A methionine on a loop marked the binding site of this target, a SnoaL-like domain-containing protein from Alteromonadaceae. Elsewhere in the site, a tryptophan began a short, serine- and glycine-rich loop, and neighbouring strands supplied aromatic side chains. Every structure and outcome described here was computed, and nothing was measured.

Target sequence: MKKISYLAAALCCLSAAVLADTAAEVQMTIEKNNAYTKANMQSPADPTSAKGSMEFWSSGGLMQSVPASSPVQKFERFGLTPKHIHVITLEEGKSAVAMYYSEGAYQPEGMALTSNYLTRVTEVYVKESGKWKVRVAHFSPVSGGEGTKQTSLD

Starting binder, 66 residues: SEEDRLYRALRRQFRRMSREERARFLRKRGIGIGPDEVLTPRGERVLRKWLRKNAETFKYMFRWAA

Predicted starting complex, target first:
């Protein structure tokens, strides 16, 4: 009776861990893409959903429609690190939201070095052909503000 | 506008570049001004003209300001 109870509890714990692996897979995808970029000074070739990604960039501007075929980015230096990654599973094995901070220094090819970089990141991940891809991204500075005045309404 | 956003971002980059870095940027892209002209009114006109033609590719230089 006692041995059967421990075995049943252990099996339940293992089964739960196997079934609830979306958050771990998305976090691993974020970390692997970051490690790849640090090792190669180049972004991964295919991070974006086949349907594209709708994005707000911390560099400013209006919403960006990023196609799956968007350019690979090259760096002279890349030391950005995702920190405090929190993943919320929306649908197991299919979709999730990741929230984290991106912190460090980086220098895109031919541009100036940016030091002491810190942004808040929200990304929506979808699973496509066995890989987690970005479908939506929002990058914002940590510093608060009142927004930018609207000059026209359209 | 997208041109205005990209020009302001590029201007911030030029302010942080050395003269040599500016020259390298301009030469690699065939932009017909000198490194000392990038923050001048003539520089702005030339750079905005270049951006109007090249924005769809160049804008991705600022994606990783994420």

The binder's Q13, M17, F25, M61 and F62 gathered around that methionine, target M111, while its K59, Y60 and R63 lay against the tryptophan, target W57. Each variant was compared with its parent, the best design up to that point.

## Variant 1: S18→T + F62→I + A65→S

S18→T + F62→I + A65→S was likely an improvement, and the variant became the parent. Binder position 18, in a loop, made no steady contact with either side chain. In helix 3, F62 had packed on target M111 and hydrogen-bonded to target S59, whereas isoleucine only grazed them. In the tail, position 65 traded a backbone hydrogen bond with target S58 for hydrogen bonds with target Y106.

Binder F58 now packed on M111, and binder R63 gained backbone bonds with S59, although binder K28 lost its salt bridge to target E109. No single substitution could be credited.

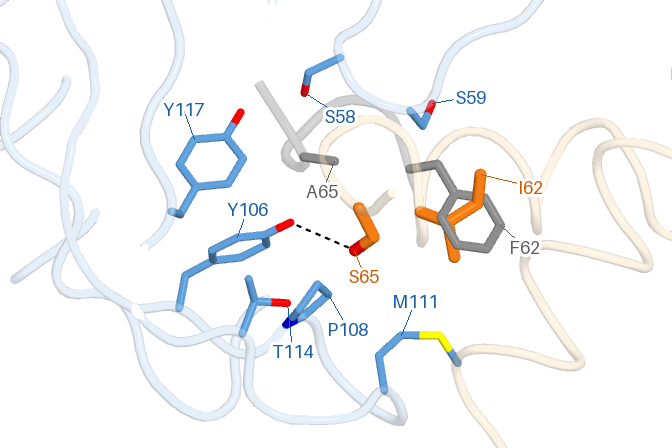
A65→S and F62→I near target S58, S59, Y106 and M111, with old side chains in gray, new ones in orange and target residues in blue. Throughout, dashed lines are the polar contacts of just the one model drawn; the description keeps to bonds found in a majority of the models.

## Variant 2: I62→T

I62→T was predicted to weaken binding, so isoleucine stayed. Both side chains made only glancing contact with target S59 and M111. Binder R5 and R16 lost hydrogen bonds to the target backbone, but the contacts at position 62 itself did not explain the result.

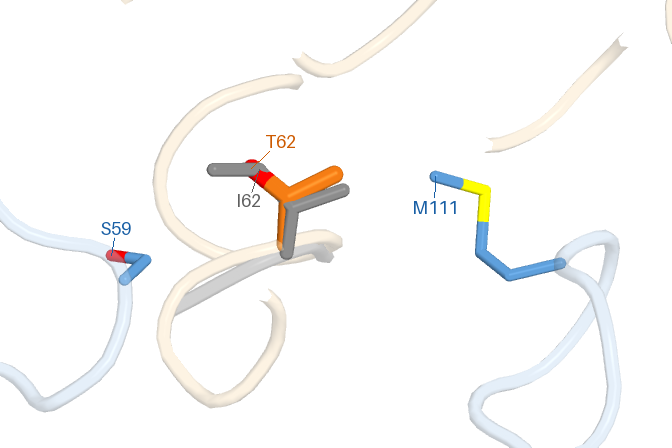
I62→T beside target S59 and M111.

## Variant 3: R16→M

The computed effect of R16→M on binding was neutral, and the parent was kept. From helix 1, the arginine had packed on target A112 and hydrogen-bonded to target T114 and the backbone of L113. Methionine preserved only the packing, which suggested that those polar contacts added little, perhaps because water could replace them.

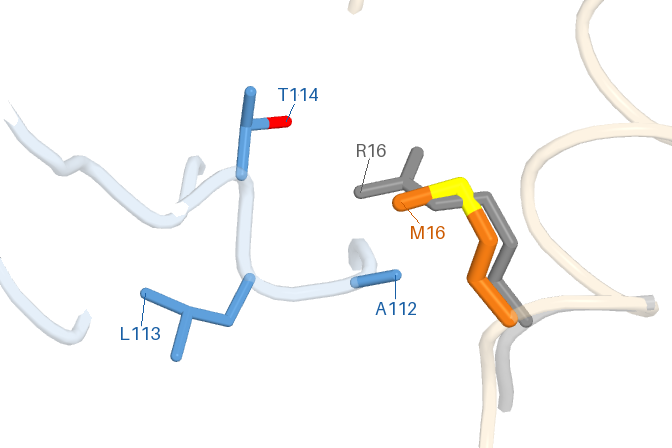
R16→M beside target A112, L113 and T114.

## Variant 4: Q13→K

In the modelled complex, the Q13→K variant bound far less favorably than the parent and was discarded. It had no reliable pose. The glutamine, on helix 1, had packed on target M111 and hydrogen-bonded to the backbone of target A112. A neutral amide probably suited this close approach better than a longer, charged side chain.

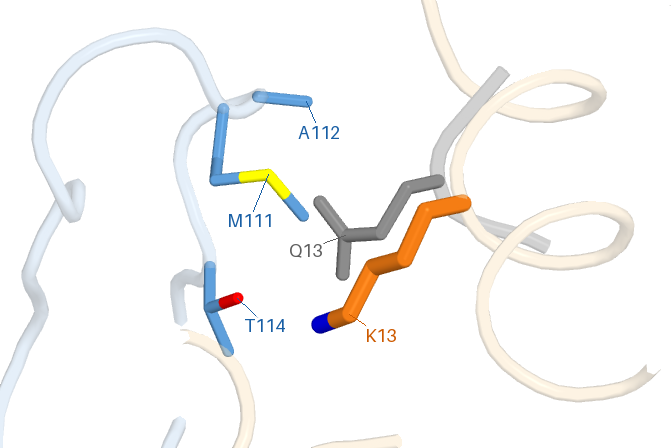
Q13→K near target M111, A112 and T114.

## Variant 5: R5→L + K28→Y + W64→Y

Predicted binding by the R5→L + K28→Y + W64→Y variant trailed the parent's by a wide margin, and it was dropped. Binder R5, on helix 1, had lain against target G60 and G61, and K28, on helix 2, had lacked a steady partner. In the tail, W64 had packed on target F75, Y106 and Y117. With three changes and no dependable pose, the cause could not be assigned.

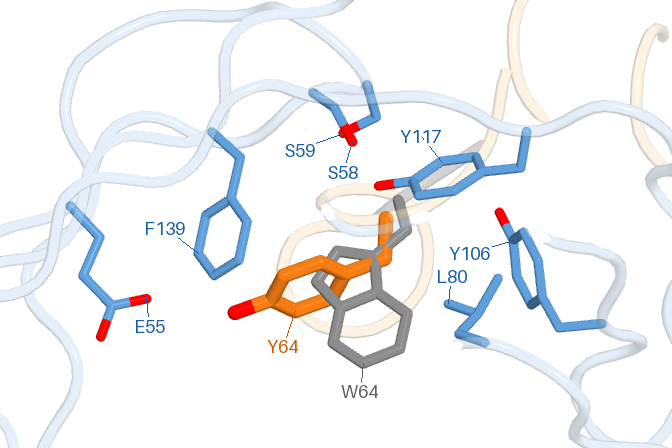
W64→Y laid onto the parent's pose, near target S58, Y106, Y117 and F139.

## Variant 6: K28→Y + K59→S + Y60→V

Carrying K28→Y + K59→S + Y60→V, the design was probably a much weaker binder, and the parent stood. No convincing complex emerged. On helix 3, K59 had packed on target W57 and hydrogen-bonded to target Q64, while Y60 had covered target W57, S70 and P71. Shortening both may have uncovered the tryptophan's broad face, but K28→Y, shared with the previous variant, was also a suspect.

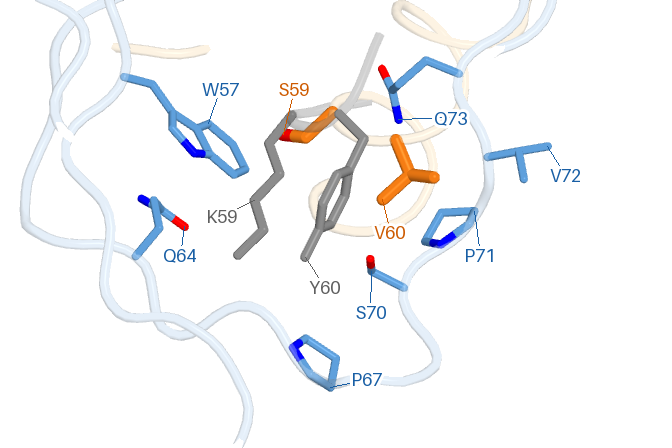
Y60→V and K59→S laid onto the parent's pose, near target W57, Q64, S70 and P71.

## Variant 7: A66→L

A66→L was likely a gain, and it was carried forward. The binder's terminal alanine had scarcely reached target S59, whereas leucine packed on target Y117 and P141. Binder W64 gave up its own packing on Y117. The larger aliphatic side chain presumably helped by burying ring surfaces that a methyl group could not cover.

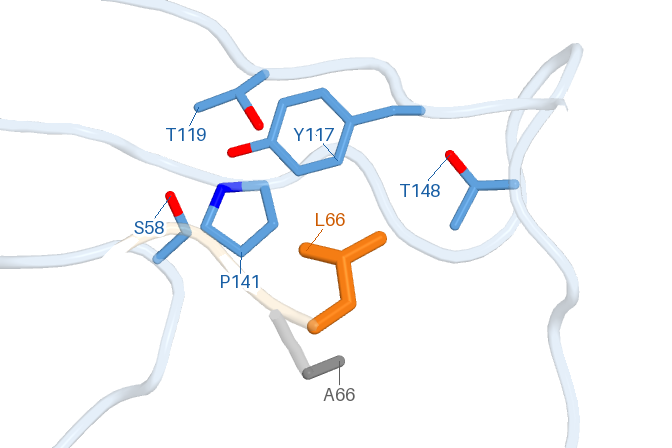
A66→L near target Y117, T119 and P141.

## Variant 8: E21→N

E21→N was expected to weaken binding and was not kept. The glutamate, on helix 2, had hydrogen-bonded to target Q107, which asparagine hardly contacted. Being one carbon shorter, the new side chain probably fell short of its partner, though the lost charge could also have mattered.

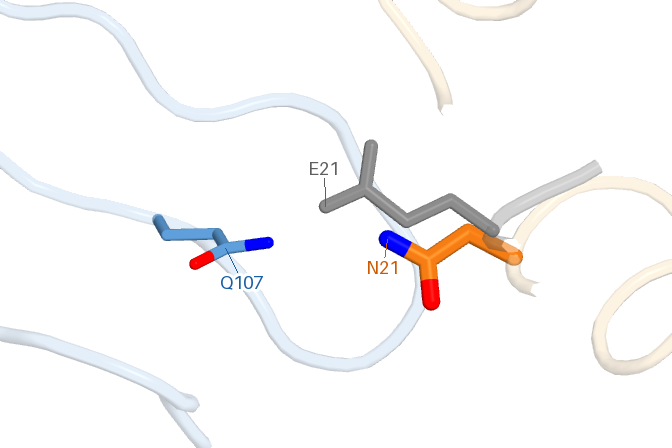
E21→N beside target Q107.

## Variant 9: R5→L

Judged against the parent, the predicted effect of R5→L was neutral, so arginine remained. It had hydrogen-bonded to the backbone of target S59 and G60, while leucine simply packed on target G61 and L62. Binder R12 picked up a bond to the S59 backbone, and binder W64 and S65 lost backbone bonds to target Y106. The new packing and the substitute arginine may have offset the losses.

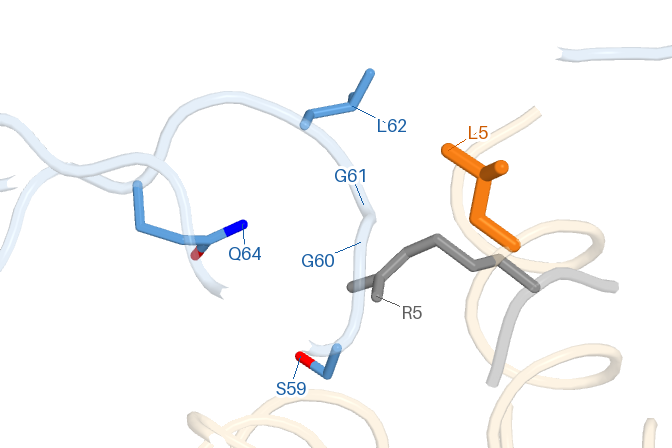
R5→L beside target S59, G60, G61 and L62.

## Variant 10: R5→E + E21→R + F58→A

In the modelled complex, the R5→E + E21→R + F58→A variant bound far less favorably and was set aside. Its placement was uncertain. One charge reversal put a carboxylate where binder R5 had donated hydrogen bonds to the target backbone, and the other replaced the partner of target Q107. Helix 3 also lost the F58 ring that had packed on target M111. Any of these could have contributed.

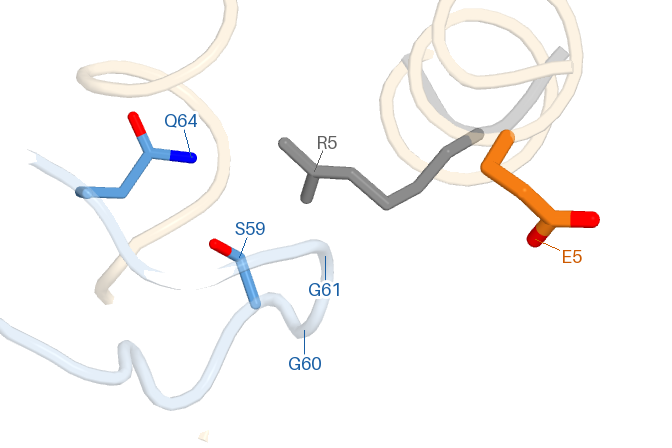
R5→E laid onto the parent's pose, near target S59, G60, G61 and Q64.

## Variant 11: S65→P

Computed binding by the S65→P variant fell far below the parent's, and serine was retained. The serine had made a backbone-to-backbone hydrogen bond with target S59 and had also bonded to target Y106. Proline instead packed on target Y106 and Y117. Binder W64 shifted onto target F78 and L80, and binder R63 lost its bonds with S59. Proline has no backbone NH and restricts the chain, so it probably broke the tail's pairing with the target loop.

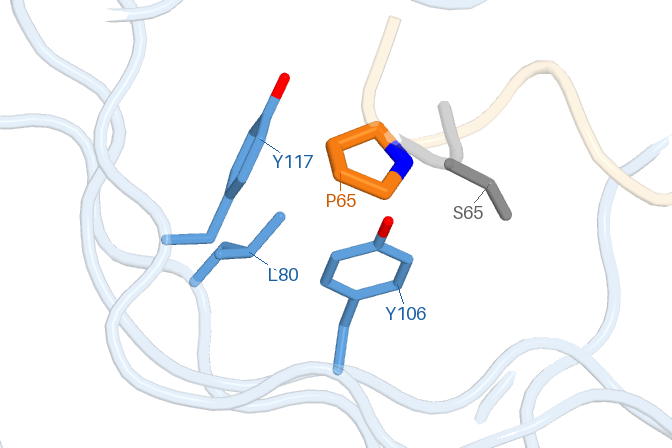
S65→P, with the old binder laid onto the new pose, near target L80, Y106 and Y117.

## Variant 12: R15→K + R16→V + S65→W

With R15→K + R16→V + S65→W, the design was probably a far weaker binder, and it was rejected. It found no trustworthy pose. Binder R15 had made no steady contact, and R16 had only packed on target A112 in this parent. A bulky indole at position 65 may have crowded target S59 and Y106, but β-branched valine could also have unsettled helix 1.

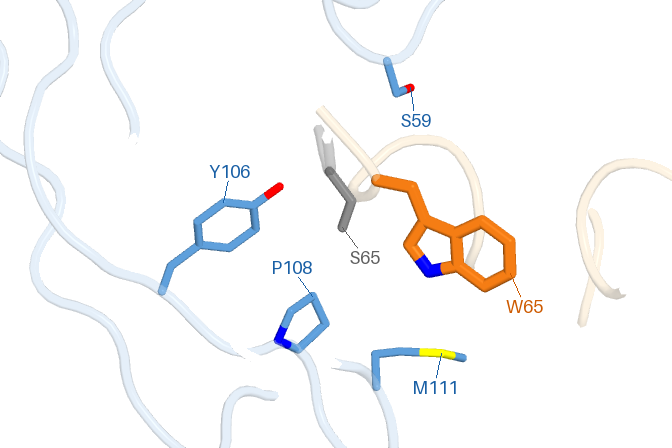
S65→W near target S59, Y106, P108 and M111.

## Variant 13: R29→N

R29→N was likely a wash, leaving the parent unchanged. The arginine, on helix 2, had merely brushed target E109 and G110, and asparagine made no lasting contact. A nearby opposite charge apparently offered little without a steady salt bridge.

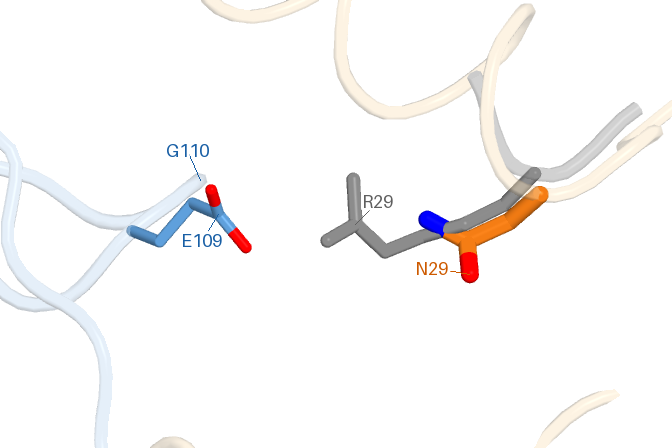
R29→N near target E109 and G110.

## Variant 14: W64→K

W64→K was predicted to weaken binding greatly and was abandoned. The tryptophan had packed on target Q73 and F139, with its backbone hydrogen-bonded to target S58, Y106 and Y117. The lysine variant could not be placed with confidence. Since lysine has the same backbone groups, the likelier cause was a flexible, charged chain replacing a ring in largely aromatic surroundings.

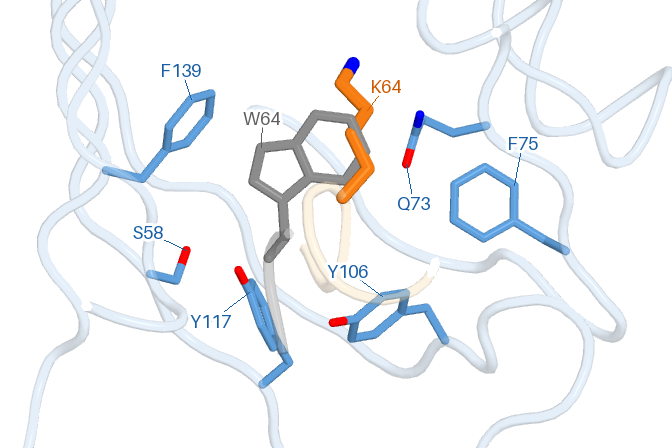
W64→K laid onto the parent's pose, near target S58, Q73, Y106, Y117 and F139.

## Variant 15: W64→Y

The computed effect of W64→Y was an improvement, and this variant became the parent. Tyrosine kept the backbone bonds to target S58 and Y117 and the packing on target F139, and it packed on target Y106 in place of Q73. Binder I62 settled against target S59, while binder S65 lost its bonds to Y106. The smaller ring may have fitted better among the target's aromatics.

Neither W64→Y nor R5→L had been harmful alone, which cast suspicion on K28→Y in variant 5. That substitution was never isolated, however, and the parent had since changed.

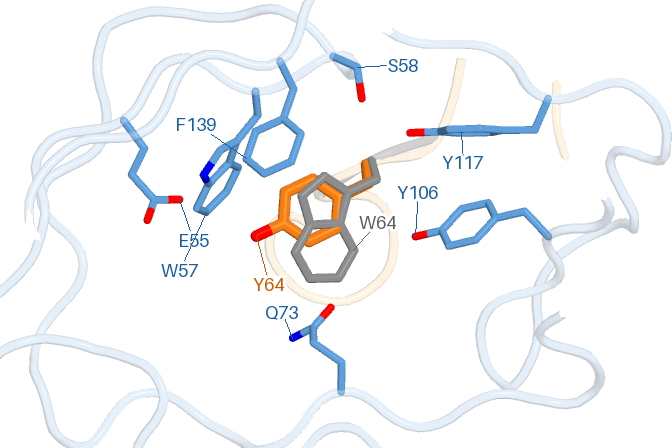
W64→Y near target S58, Q73, Y106, Y117 and F139.

## Variant 16: M61→Q

In the modelled complex, the M61→Q variant bound about as favorably as the parent and was not adopted. The methionine, on helix 3, had only skimmed target P108, E109 and M111. Glutamine packed on M111, as did binder I62, but binder R5 and R16 lost hydrogen bonds to the target backbone. These small exchanges seemed to cancel.

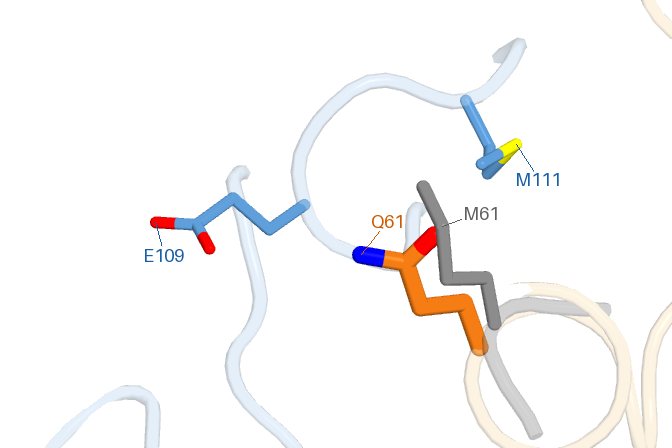
M61→Q beside target E109 and M111.

## Variant 17: R16→Y

Predicted binding by the R16→Y variant resembled that of the parent, which was retained. Tyrosine lost the arginine's hydrogen bonds to target L113 and T114 and made only slight contact with target A112. As with methionine, the result suggested that this position contributed little.

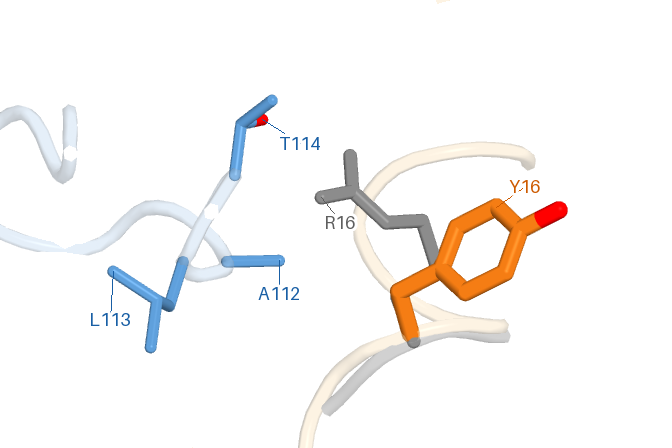
R16→Y beside target A112, L113 and T114.

## The final design

The best design was variant 15, carrying S18→T + F62→I + W64→Y + A65→S + A66→L. It was predicted to bind far better than the starting binder, with a confidently modelled interface.

Final sequence: SEEDRLYRALRRQFRRMTREERARFLRKRGIGIGPDEVLTPRGERVLRKWLRKNAETFKYMIRYSL

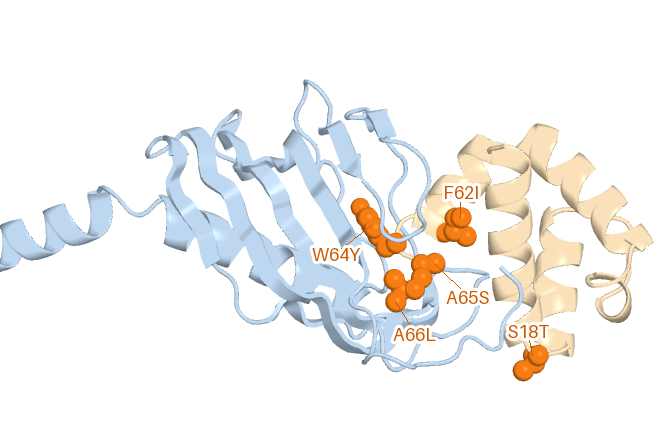
The whole final complex, with the target in pale blue, the binder in pale orange and the side chains that differ from the start as orange spheres.

## What the predictions favored

The predictions favored a binder whose backbone, from positions 62 to 65, hydrogen-bonded with target S58 and S59. Binder position 64 needed an aromatic ring, preferably tyrosine, against target Y106 and F139. Serine suited position 65, and leucine at 66 covered target Y117 and P141. Isoleucine was preferred to threonine at 62.

Around target M111, the models favored glutamine at binder position 13, accompanied by hydrophobic M17, F25 and F58, and glutamate at 21 did better than asparagine near target Q107. Binder K59, Y60 and R63 covered target W57, with R63 also pairing with target E55, although their separate contributions were untested. Binder positions 5, 16, 29 and 61 tolerated the single substitutions tried.

The clearest things to avoid were lysine at binder position 13 or 64 and proline at 65. Tyrosine at 28, tryptophan at 65, charge reversals at 5 and 21, and smaller side chains at 58 to 60 also called for caution, though they were seen only in combinations predicted to bind poorly.